Engineer: What chemical problem does this site pose?

Analyst: The target is a GAF domain-containing protein from Paenibacillus sp. UNC496MF, and the site mixes two characters. Loop arginines R35, R36, R50 and R55 bring positive charge, while L53, M54, M57, P88, L91 and A92 form greasy ground beside them. A binder has to answer the charge and cover the grease at once. Everything here, structures and outcomes alike, is computed; none of it is an assay result.

Engineer: These are the sequences I'm starting from, each numbered along its own chain.
Target: MKLSTTDARVTRELAWLCFRSGSDFAALALPEEGRRGMKWALIAGGRGSRLELMRIMPGVGLGGMALRHGAVCRANAADNAEWLAACPVMLAEKLLSGVAFPVFDGSGAPAGVMLFGRRHGLPYAEADAGWIAPLIPRFIEMVGDGAL
Starting binder: MTQKEQIELLIKEVDDAMDEAESTEDELIFNNLQNKLILAKNDNEYFKTKEGKDKLIKASIDHLKKFYS

A model of the two together, with the target as the first chain:
């Protein structure tokens, strides 16, 4: 997937998606050519935690679990305090609940990860994940060059 | 070299080692170390103390030495 990460439109659309999803934080991770795993390429609602230095590997943290399973993953402090504390982005951004979605480009394997988070701890219910999910392909289409 | 400078250097060295790892185990160990080093660089509440940072630095160096030996 190719995105212009410096485009003001991309920044504005991610901030809008963050707001529409009822989140305090939203981020998109994309593969980096020649490197393993994915990197946080776009961030809204960040607190300057240097997430651009992190790599997301399958099976590590909320985003990594979404990558490994190819499915939406949710976590919150009330139900998963120990596991949530082991999620690097959740710790770095002080998120108390989160939901991560694999992003597909049609090749069969995830081409990215979209993560949303809240700092007040209101969990993402299964129904919340259901209505948030269709917003993601629309966002990708709006900010990409028509291919993921 | 200051503690902050050591952490910055280790973030880069662990990143390189992650790409060179030939096992999933080493890849995940280096990924976990890098994530903790980044939290420590940010003075995140879980890696804020000097002692905690020193232990992380030592663990990172020890694993890099074992990996490249």
């Amino acid at each position: 997937m190719k995105l212009s990460t410096t485009d003001a439109r991309v920044t504005r659309e991610l901030a809008w998606l963050c707001f529409r999803s009822g989140s305090d934080f939203a981020a998109l991770a994309l593969p980096e050519e020649g490197r393993r795993g994915m990197k946080w390429a776009l961030i809204a609602g960040g607190r300057g935690s240097r997430l651009e230095l992190m790599r997301i590997m399958p099976g590590v943290g909320l985003g990594g679990m979404a990558l490994r399973h190819g499915a939406v993953c949710r976590a919150n402090a009330a139900d998963n305090a120990e596991w949530l504390a082991a999620c690097p982005v959740m710790l770095a951004e002080k998120l108390l609940s989160g939901v991560a979605f694999p992003v597909f480009d049609g090749s069969g394997a995830p081409a990215g990860v979209m993560l949303f988070g809240r700092r007040h701890g209101l969990p993402y219910a299964e129904a919340d994940a259901g209505w948030i999910a269709p917003l993601i392909p629309r966002f990708i289409e709006m900010v990409g060059d028509g291919a993921l | 070299m200051t503690q902050k400078e050591q952490i910055e250097l280790l973030i880069k060295e662990v990143d390189d080692a992650m790409d060179e790892a030939e096992s999933t185990e080493d890849e995940l160990i280096f990924n976990n170390l890098q994530n903790k080093l980044i939290l420590a660089k940010n003075d995140n509440e879980y890696f804020k103390t000097k002692e905690g940072k020193d232990k992380l630095i030592k663990a990172s160096i020890d694993h890099l030495k074992k990996f490249y030996s």

Engineer: The binder is a small helical protein. In its helix 2, N35 rests against the target's P88. Would you keep an N35→S mutant or drop it?

Analyst: Drop it; predicted binding suffers. The model doesn't place this mutant firmly enough to read its contacts. Serine is smaller, so it may simply offer P88 less surface.

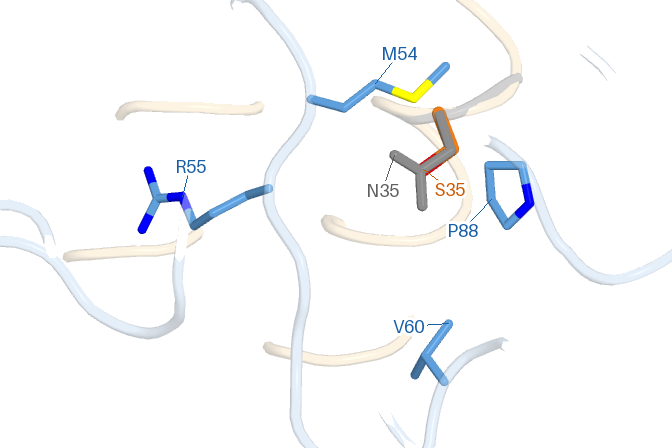
N35→S on the binder, old side chain gray and new one orange, near target residues M54, R55, V60 and P88 in blue. Here and below, any dashes link polar atoms that lie close in one sampled model; the text follows the consensus of the predictions, so the two can differ.

Engineer: Next, three replacements together: K12→E, N31→Y and N44→D. K12, in helix 1, has no steady contact. N31, in helix 2, hydrogen-bonds to the backbone of R55 and rests on M57. N44, in a loop, hydrogen-bonds to the backbone of L91. Is the trio a gain-of-affinity change?

Analyst: No, it is predicted to reduce affinity, and by a lot. The pose is too uncertain to show what the new residues touch, and nothing here separates the three. One possibility is that tyrosine is too bulky for N31's place.

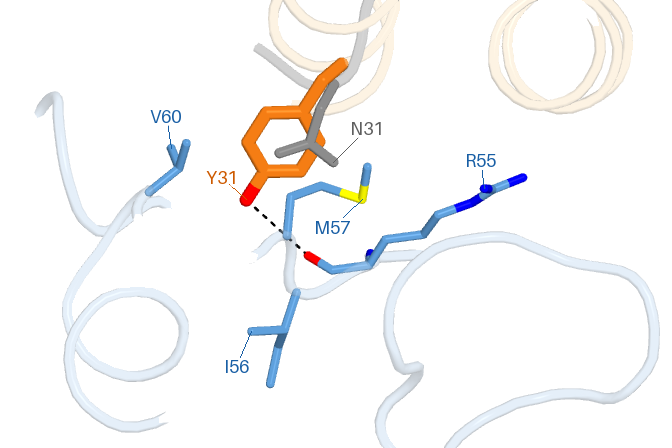
N31→Y, with the target's R55, I56, M57 and V60.

Engineer: Then take N31 alone, with the same contacts to R55 and M57. Real talk, is N31→T bad news for binding?

Analyst: Yes, the prediction is that binding suffers, though less drastically than with the trio. The new contacts can't be read with confidence. Threonine is shorter and lacks the amide group, so it may not replace asparagine's hydrogen bond to R55.

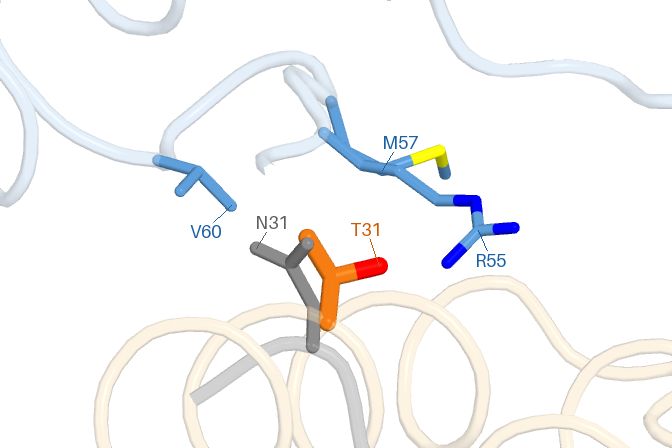
N31→T, with the target's R55, M57 and V60.

Engineer: Another trio: D15→Y, N31→R and I38→W. D15, in helix 1, forms salt bridges with R35 and R55, and its backbone hydrogen-bonds to R55. N31 is as before, and I38, in helix 2, covers L53 and M54. If all three were made, would binding suffer?

Analyst: Yes, it would be expected to suffer badly. No reliable pose emerges, so the blame can't be divided. The charges do suggest a reason: the mutant gives up an acid facing two arginines and adds an arginine of its own near R55.

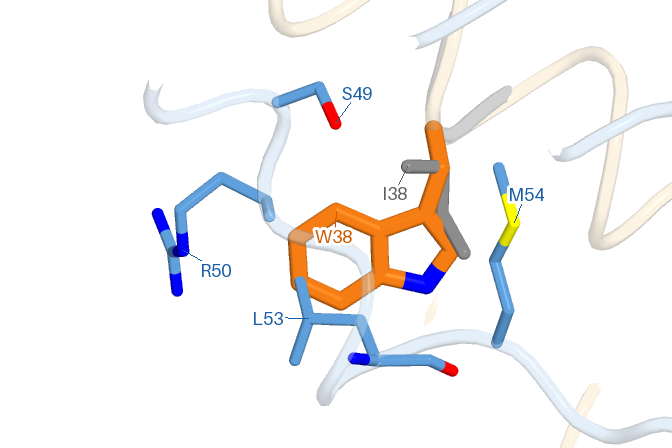
I38→W, the mutant laid onto the earlier design's pose, with the target's S49, R50, L53 and M54.

Engineer: Now N35→S, N42→D and N44→S together. N35 touches P88, and N44 bonds to the backbone of L91. N42, near the end of helix 2, hydrogen-bonds to the backbone of S49 and rests on it. In what direction, if any, would this move binding?

Analyst: Downward, by prediction. S35 still touches P88, and D42 shifts its hydrogen bond to the backbone of R50, but S44 has no steady contact. Losing the L91 bond may contribute; the three effects can't be separated.

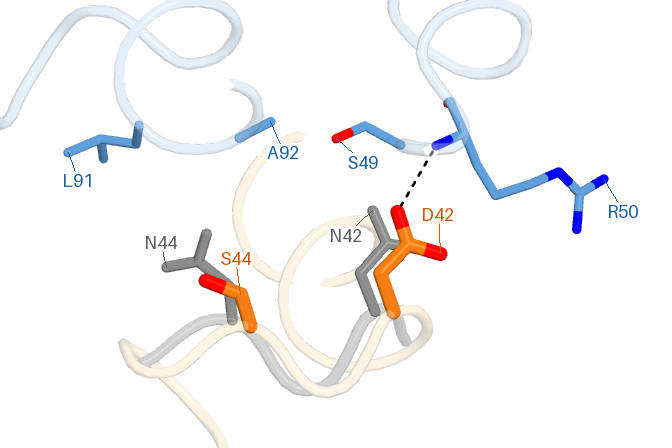
N42→D and N44→S, with the target's S49, R50, L91 and A92.

Engineer: What verdict would you give N44→D by itself, replacing the asparagine that bonds to the backbone of L91?

Analyst: Neutral; predicted binding is flat, so the best design so far is still the starting one. D44 trades the L91 bond for a salt bridge with R50, while N42 loses its contacts with S49. The gain and the losses may roughly cancel.

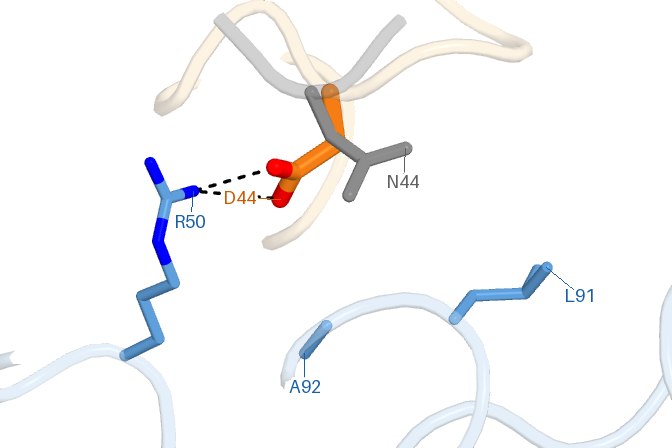
N44→D, with the target's R50, L91 and A92.

Engineer: Back to N35 and its contact with P88. Would you keep an N35→E mutant or drop it?

Analyst: Drop it; binding is predicted to fall sharply. The model gives no dependable contacts for E35. A likely reason is that a charged side chain gains little beside nonpolar P88.

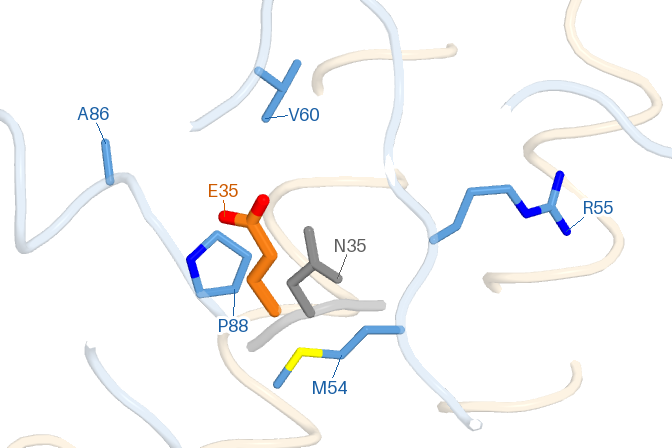
N35→E, with the target's M54, R55, V60, A86 and P88.

Engineer: L39, in helix 2, lies on L91 and A92. Is L39→F a gain-of-affinity replacement?

Analyst: No, it is predicted to reduce affinity. F39 covers the same two residues, but N44 loses its bond to the backbone of L91. The larger, rigid ring may fit this spot less well than leucine.

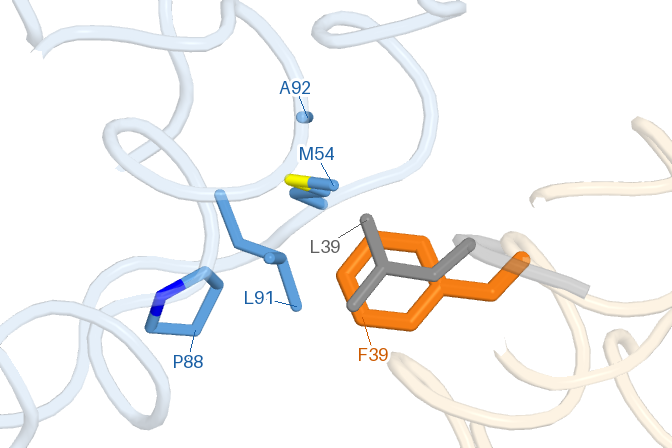
L39→F, with the target's M54, P88, L91 and A92.

Engineer: N35 once more, still against P88. Real talk, is N35→P bad news?

Analyst: Yes, predicted binding suffers. P35 keeps the P88 contact, and a few new contacts appear nearby, but N31 loses its bond to the backbone of R55 and E27 leaves M57. Proline fits poorly in the middle of a helix, which may be what disturbs its neighbours.

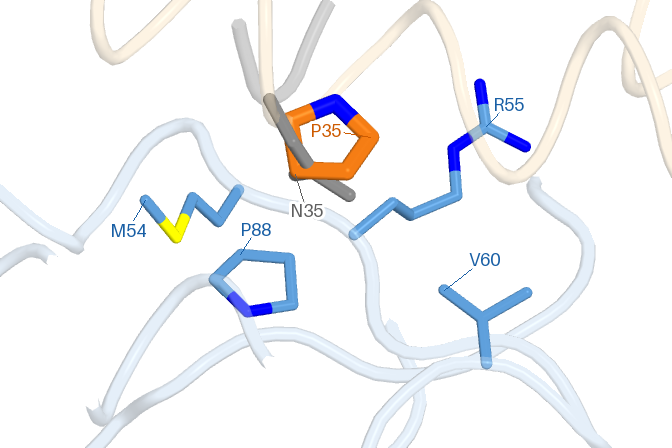
N35→P, with the target's M54, R55, V60 and P88.

Engineer: T24, at the start of helix 2, has no steady contact with the target. If T24→E were made, would binding suffer?

Analyst: No, it is predicted to hold steady, so the best design so far doesn't change. E24 does form a salt bridge with the target's R68. That pair probably sits too far out to add much.

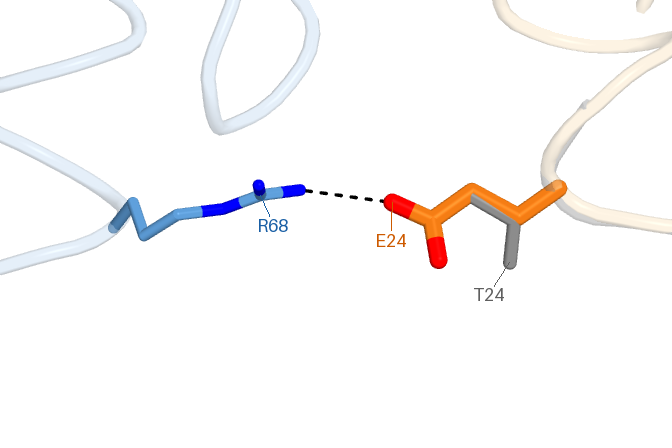
T24→E, with the target's R68.

Engineer: I38 covers L53 and M54. In what direction would I38→F alone move binding?

Analyst: Downward, according to the prediction. F38 actually touches more of the target: S49, R50, L51, M54 and A92. Meanwhile L39 lets go of A92 and N44 loses its L91 bond, so the bulkier ring may cost more around it than it earns.

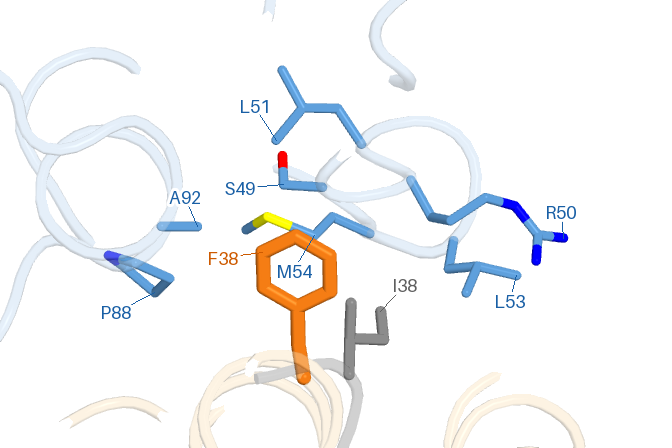
I38→F, with the target's S49, R50, L51, L53, M54, P88 and A92.

Engineer: Three at once: E13→L, E27→V and Q34→H. E13, in helix 1, has no steady contact. E27, in helix 2, has a salt bridge with R36 and rests on M57. Q34, also in helix 2, only grazes L53 and R55. What verdict would you give?

Analyst: Favourable; predicted binding goes up, and this mutant becomes the best design so far. L13 still touches nothing steadily, V27 rests on R36 and M57 without the salt bridge, and H34 makes only light contact. Nonpolar valine may suit M57, but the credit can't be split among the three.

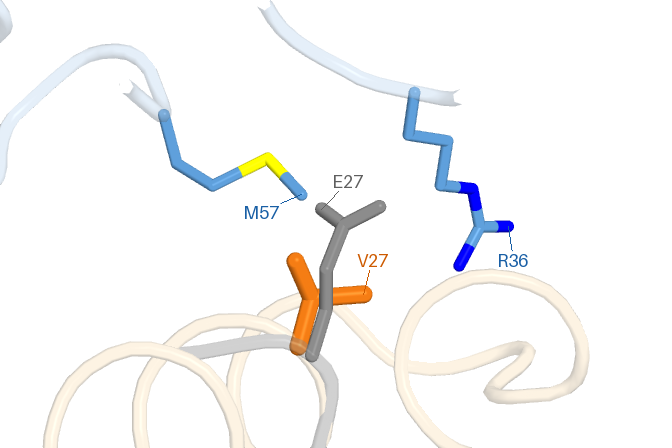
E27→V, with the target's R36 and M57.

Engineer: On that design, consider M18→Y, N35→M and N44→K together. M18, in helix 1, rests on R55 and M57, and its backbone hydrogen-bonds to R36. N35 touches P88, and N44 bonds to the backbone of L91. Would you keep the mutant or drop it?

Analyst: Drop it; the prediction is a large loss of binding. The pose is too unsure to trace the new contacts, and no single replacement can be blamed. Lysine does add positive charge to a site already rich in arginine, which may be part of it.

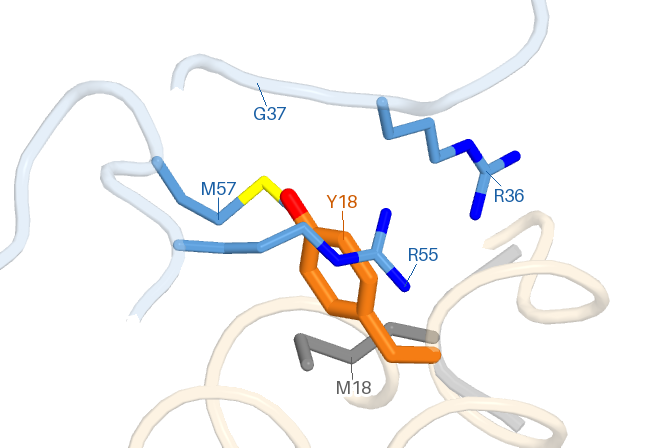
M18→Y, the mutant laid onto the earlier design's pose, with the target's R36, G37, R55 and M57.

Engineer: K41, in helix 2, sits close to R50, positive beside positive. Is K41→S a gain-of-affinity replacement?

Analyst: Yes, affinity is predicted to improve greatly, and this is now the best design so far. S41 hydrogen-bonds to R50, and E8 in helix 1 now forms a salt bridge with that same arginine. Removing the repulsion between like charges is the likely reason.

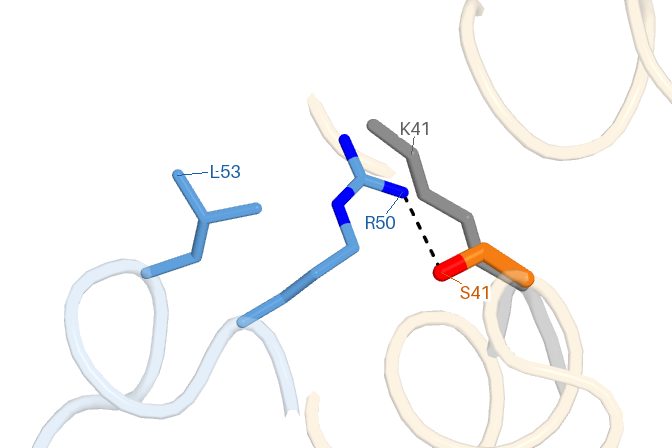
K41→S, with the target's R50 and L53.

Engineer: V27 now rests on R36 and M57. Real talk, is V27→W bad news?

Analyst: No, it's neutral news: predicted binding barely moves, and the best design so far stays in place. W27 spreads over R36, R55, I56 and M57, but M18 and D19 lose their backbone hydrogen bonds to R36. Wider coverage may be paying for those losses and no more.

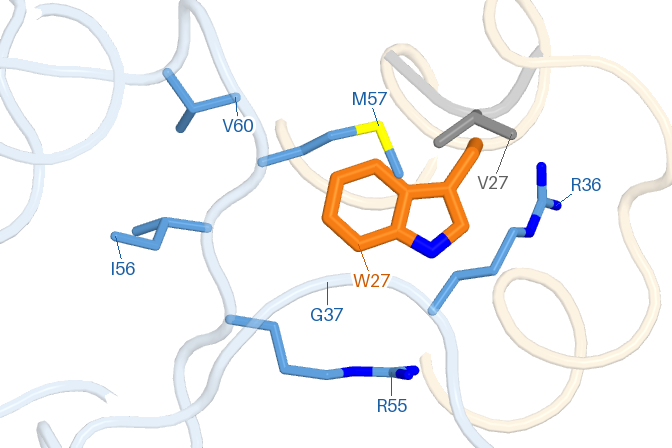
V27→W, with the target's R36, G37, R55, I56, M57 and V60.

Engineer: Now E8→K, I29→R and N44→D. E8 holds its salt bridge with R50, I29 in helix 2 has no steady contact, and N44 bonds to the backbone of L91. If these were made, would binding suffer?

Analyst: Yes, it is predicted to suffer. K8 and R29 find no steady contact, while D44 forms a salt bridge with the target's K94. Swapping an acid for a base near R50 is a plausible cause, though the mutant doesn't isolate it.

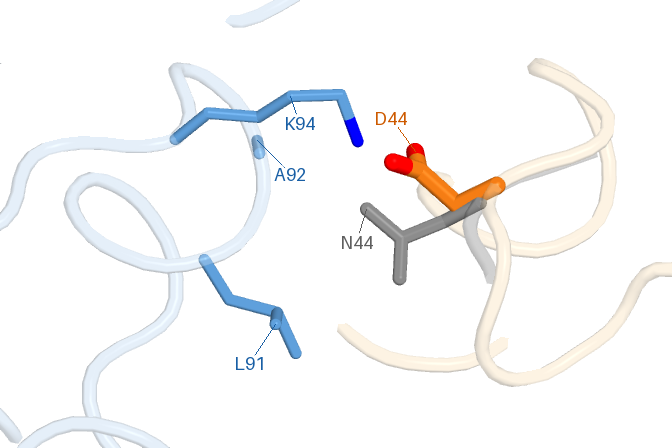
N44→D, with the target's L91, A92 and K94.

Engineer: E20, near the end of helix 1, only brushes R36. In what direction, if any, would E20→D move binding?

Analyst: No direction; the prediction is that it stays put, and so does the best design so far. D20 touches R36 just as lightly. It carries the same charge on a slightly shorter side chain, so little change is unsurprising.

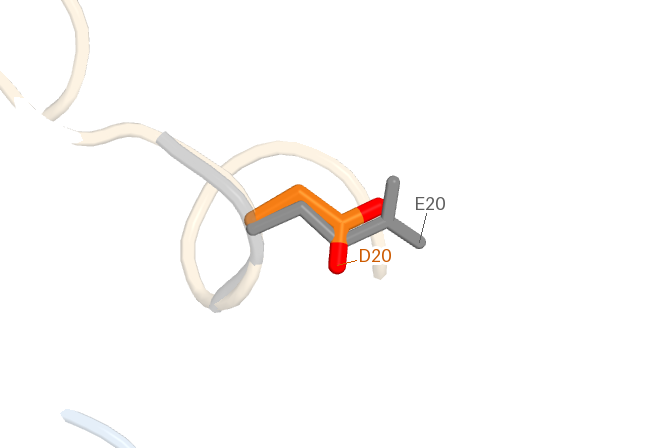
E20→D, with no target residue close enough to be drawn.

Engineer: One more trio: E8→P, L39→F and Y46→E. E8 has the salt bridge with R50, L39 covers M54, L91 and A92, and Y46, in a loop, rests on L91. What verdict would you give?

Analyst: Unfavourable; predicted binding goes down. F39 keeps its predecessor's contacts, but P8 and E46 have no steady ones. Neighbouring E45 picks up L91 and K94, evidently not enough to compensate. Losing the charge pair at R50 may matter, but the three can't be told apart.

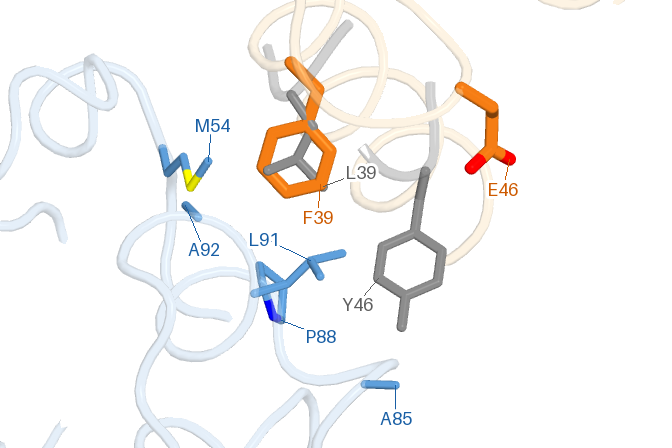
L39→F and Y46→E, with the target's M54, A85, P88, L91 and A92.

Engineer: So which design finishes best?

Analyst: The one carrying E13→L, E27→V, Q34→H and K41→S. It is predicted to bind far better than the starting design, with a confident modelled interface.
Final binder: MTQKEQIELLIKLVDDAMDEAESTEDVLIFNNLHNKLILASNDNEYFKTKEGKDKLIKASIDHLKKFYS

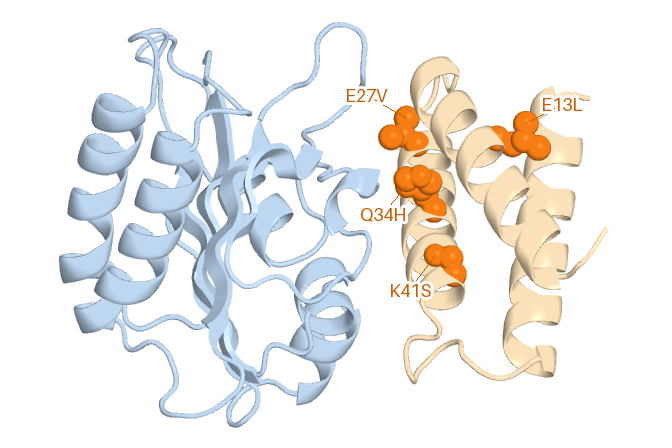
The whole final complex, target pale blue and binder pale orange, with side chains that differ from the start shown as orange spheres.

Engineer: What does this target want from a binder?

Analyst: The predictions favor acids facing the arginines. D15 and D19 pair with R35 and R55, and E8 pairs with R50. D19 was never varied, and D15 and E8 changed only alongside other residues, so their importance is inferred from contacts. The clearest lesson is at 41: avoid a positive charge beside R50, and prefer a small polar residue such as serine.

Engineer: And the greasy part?

Analyst: The predictions favor mid-sized aliphatic side chains there: isoleucine at 38 over L53 and M54, leucine at 39 over L91 and A92. Phenylalanine alone lowers predicted binding at either position, even when it keeps or widens the contacts. Position 27 accepts valine or tryptophan about equally beside R36 and M57.

Engineer: Which polar positions should be left alone?

Analyst: N31 and N35. Threonine at 31 is predicted to hurt, as are serine, glutamate and proline at 35. N44 is more forgiving: aspartate alone is neutral, while serine and lysine were seen only in losing combinations. The broader caution is that an added contact is no guarantee. T24→E gains a salt bridge and I38→F gains surface, yet neither is predicted to improve binding.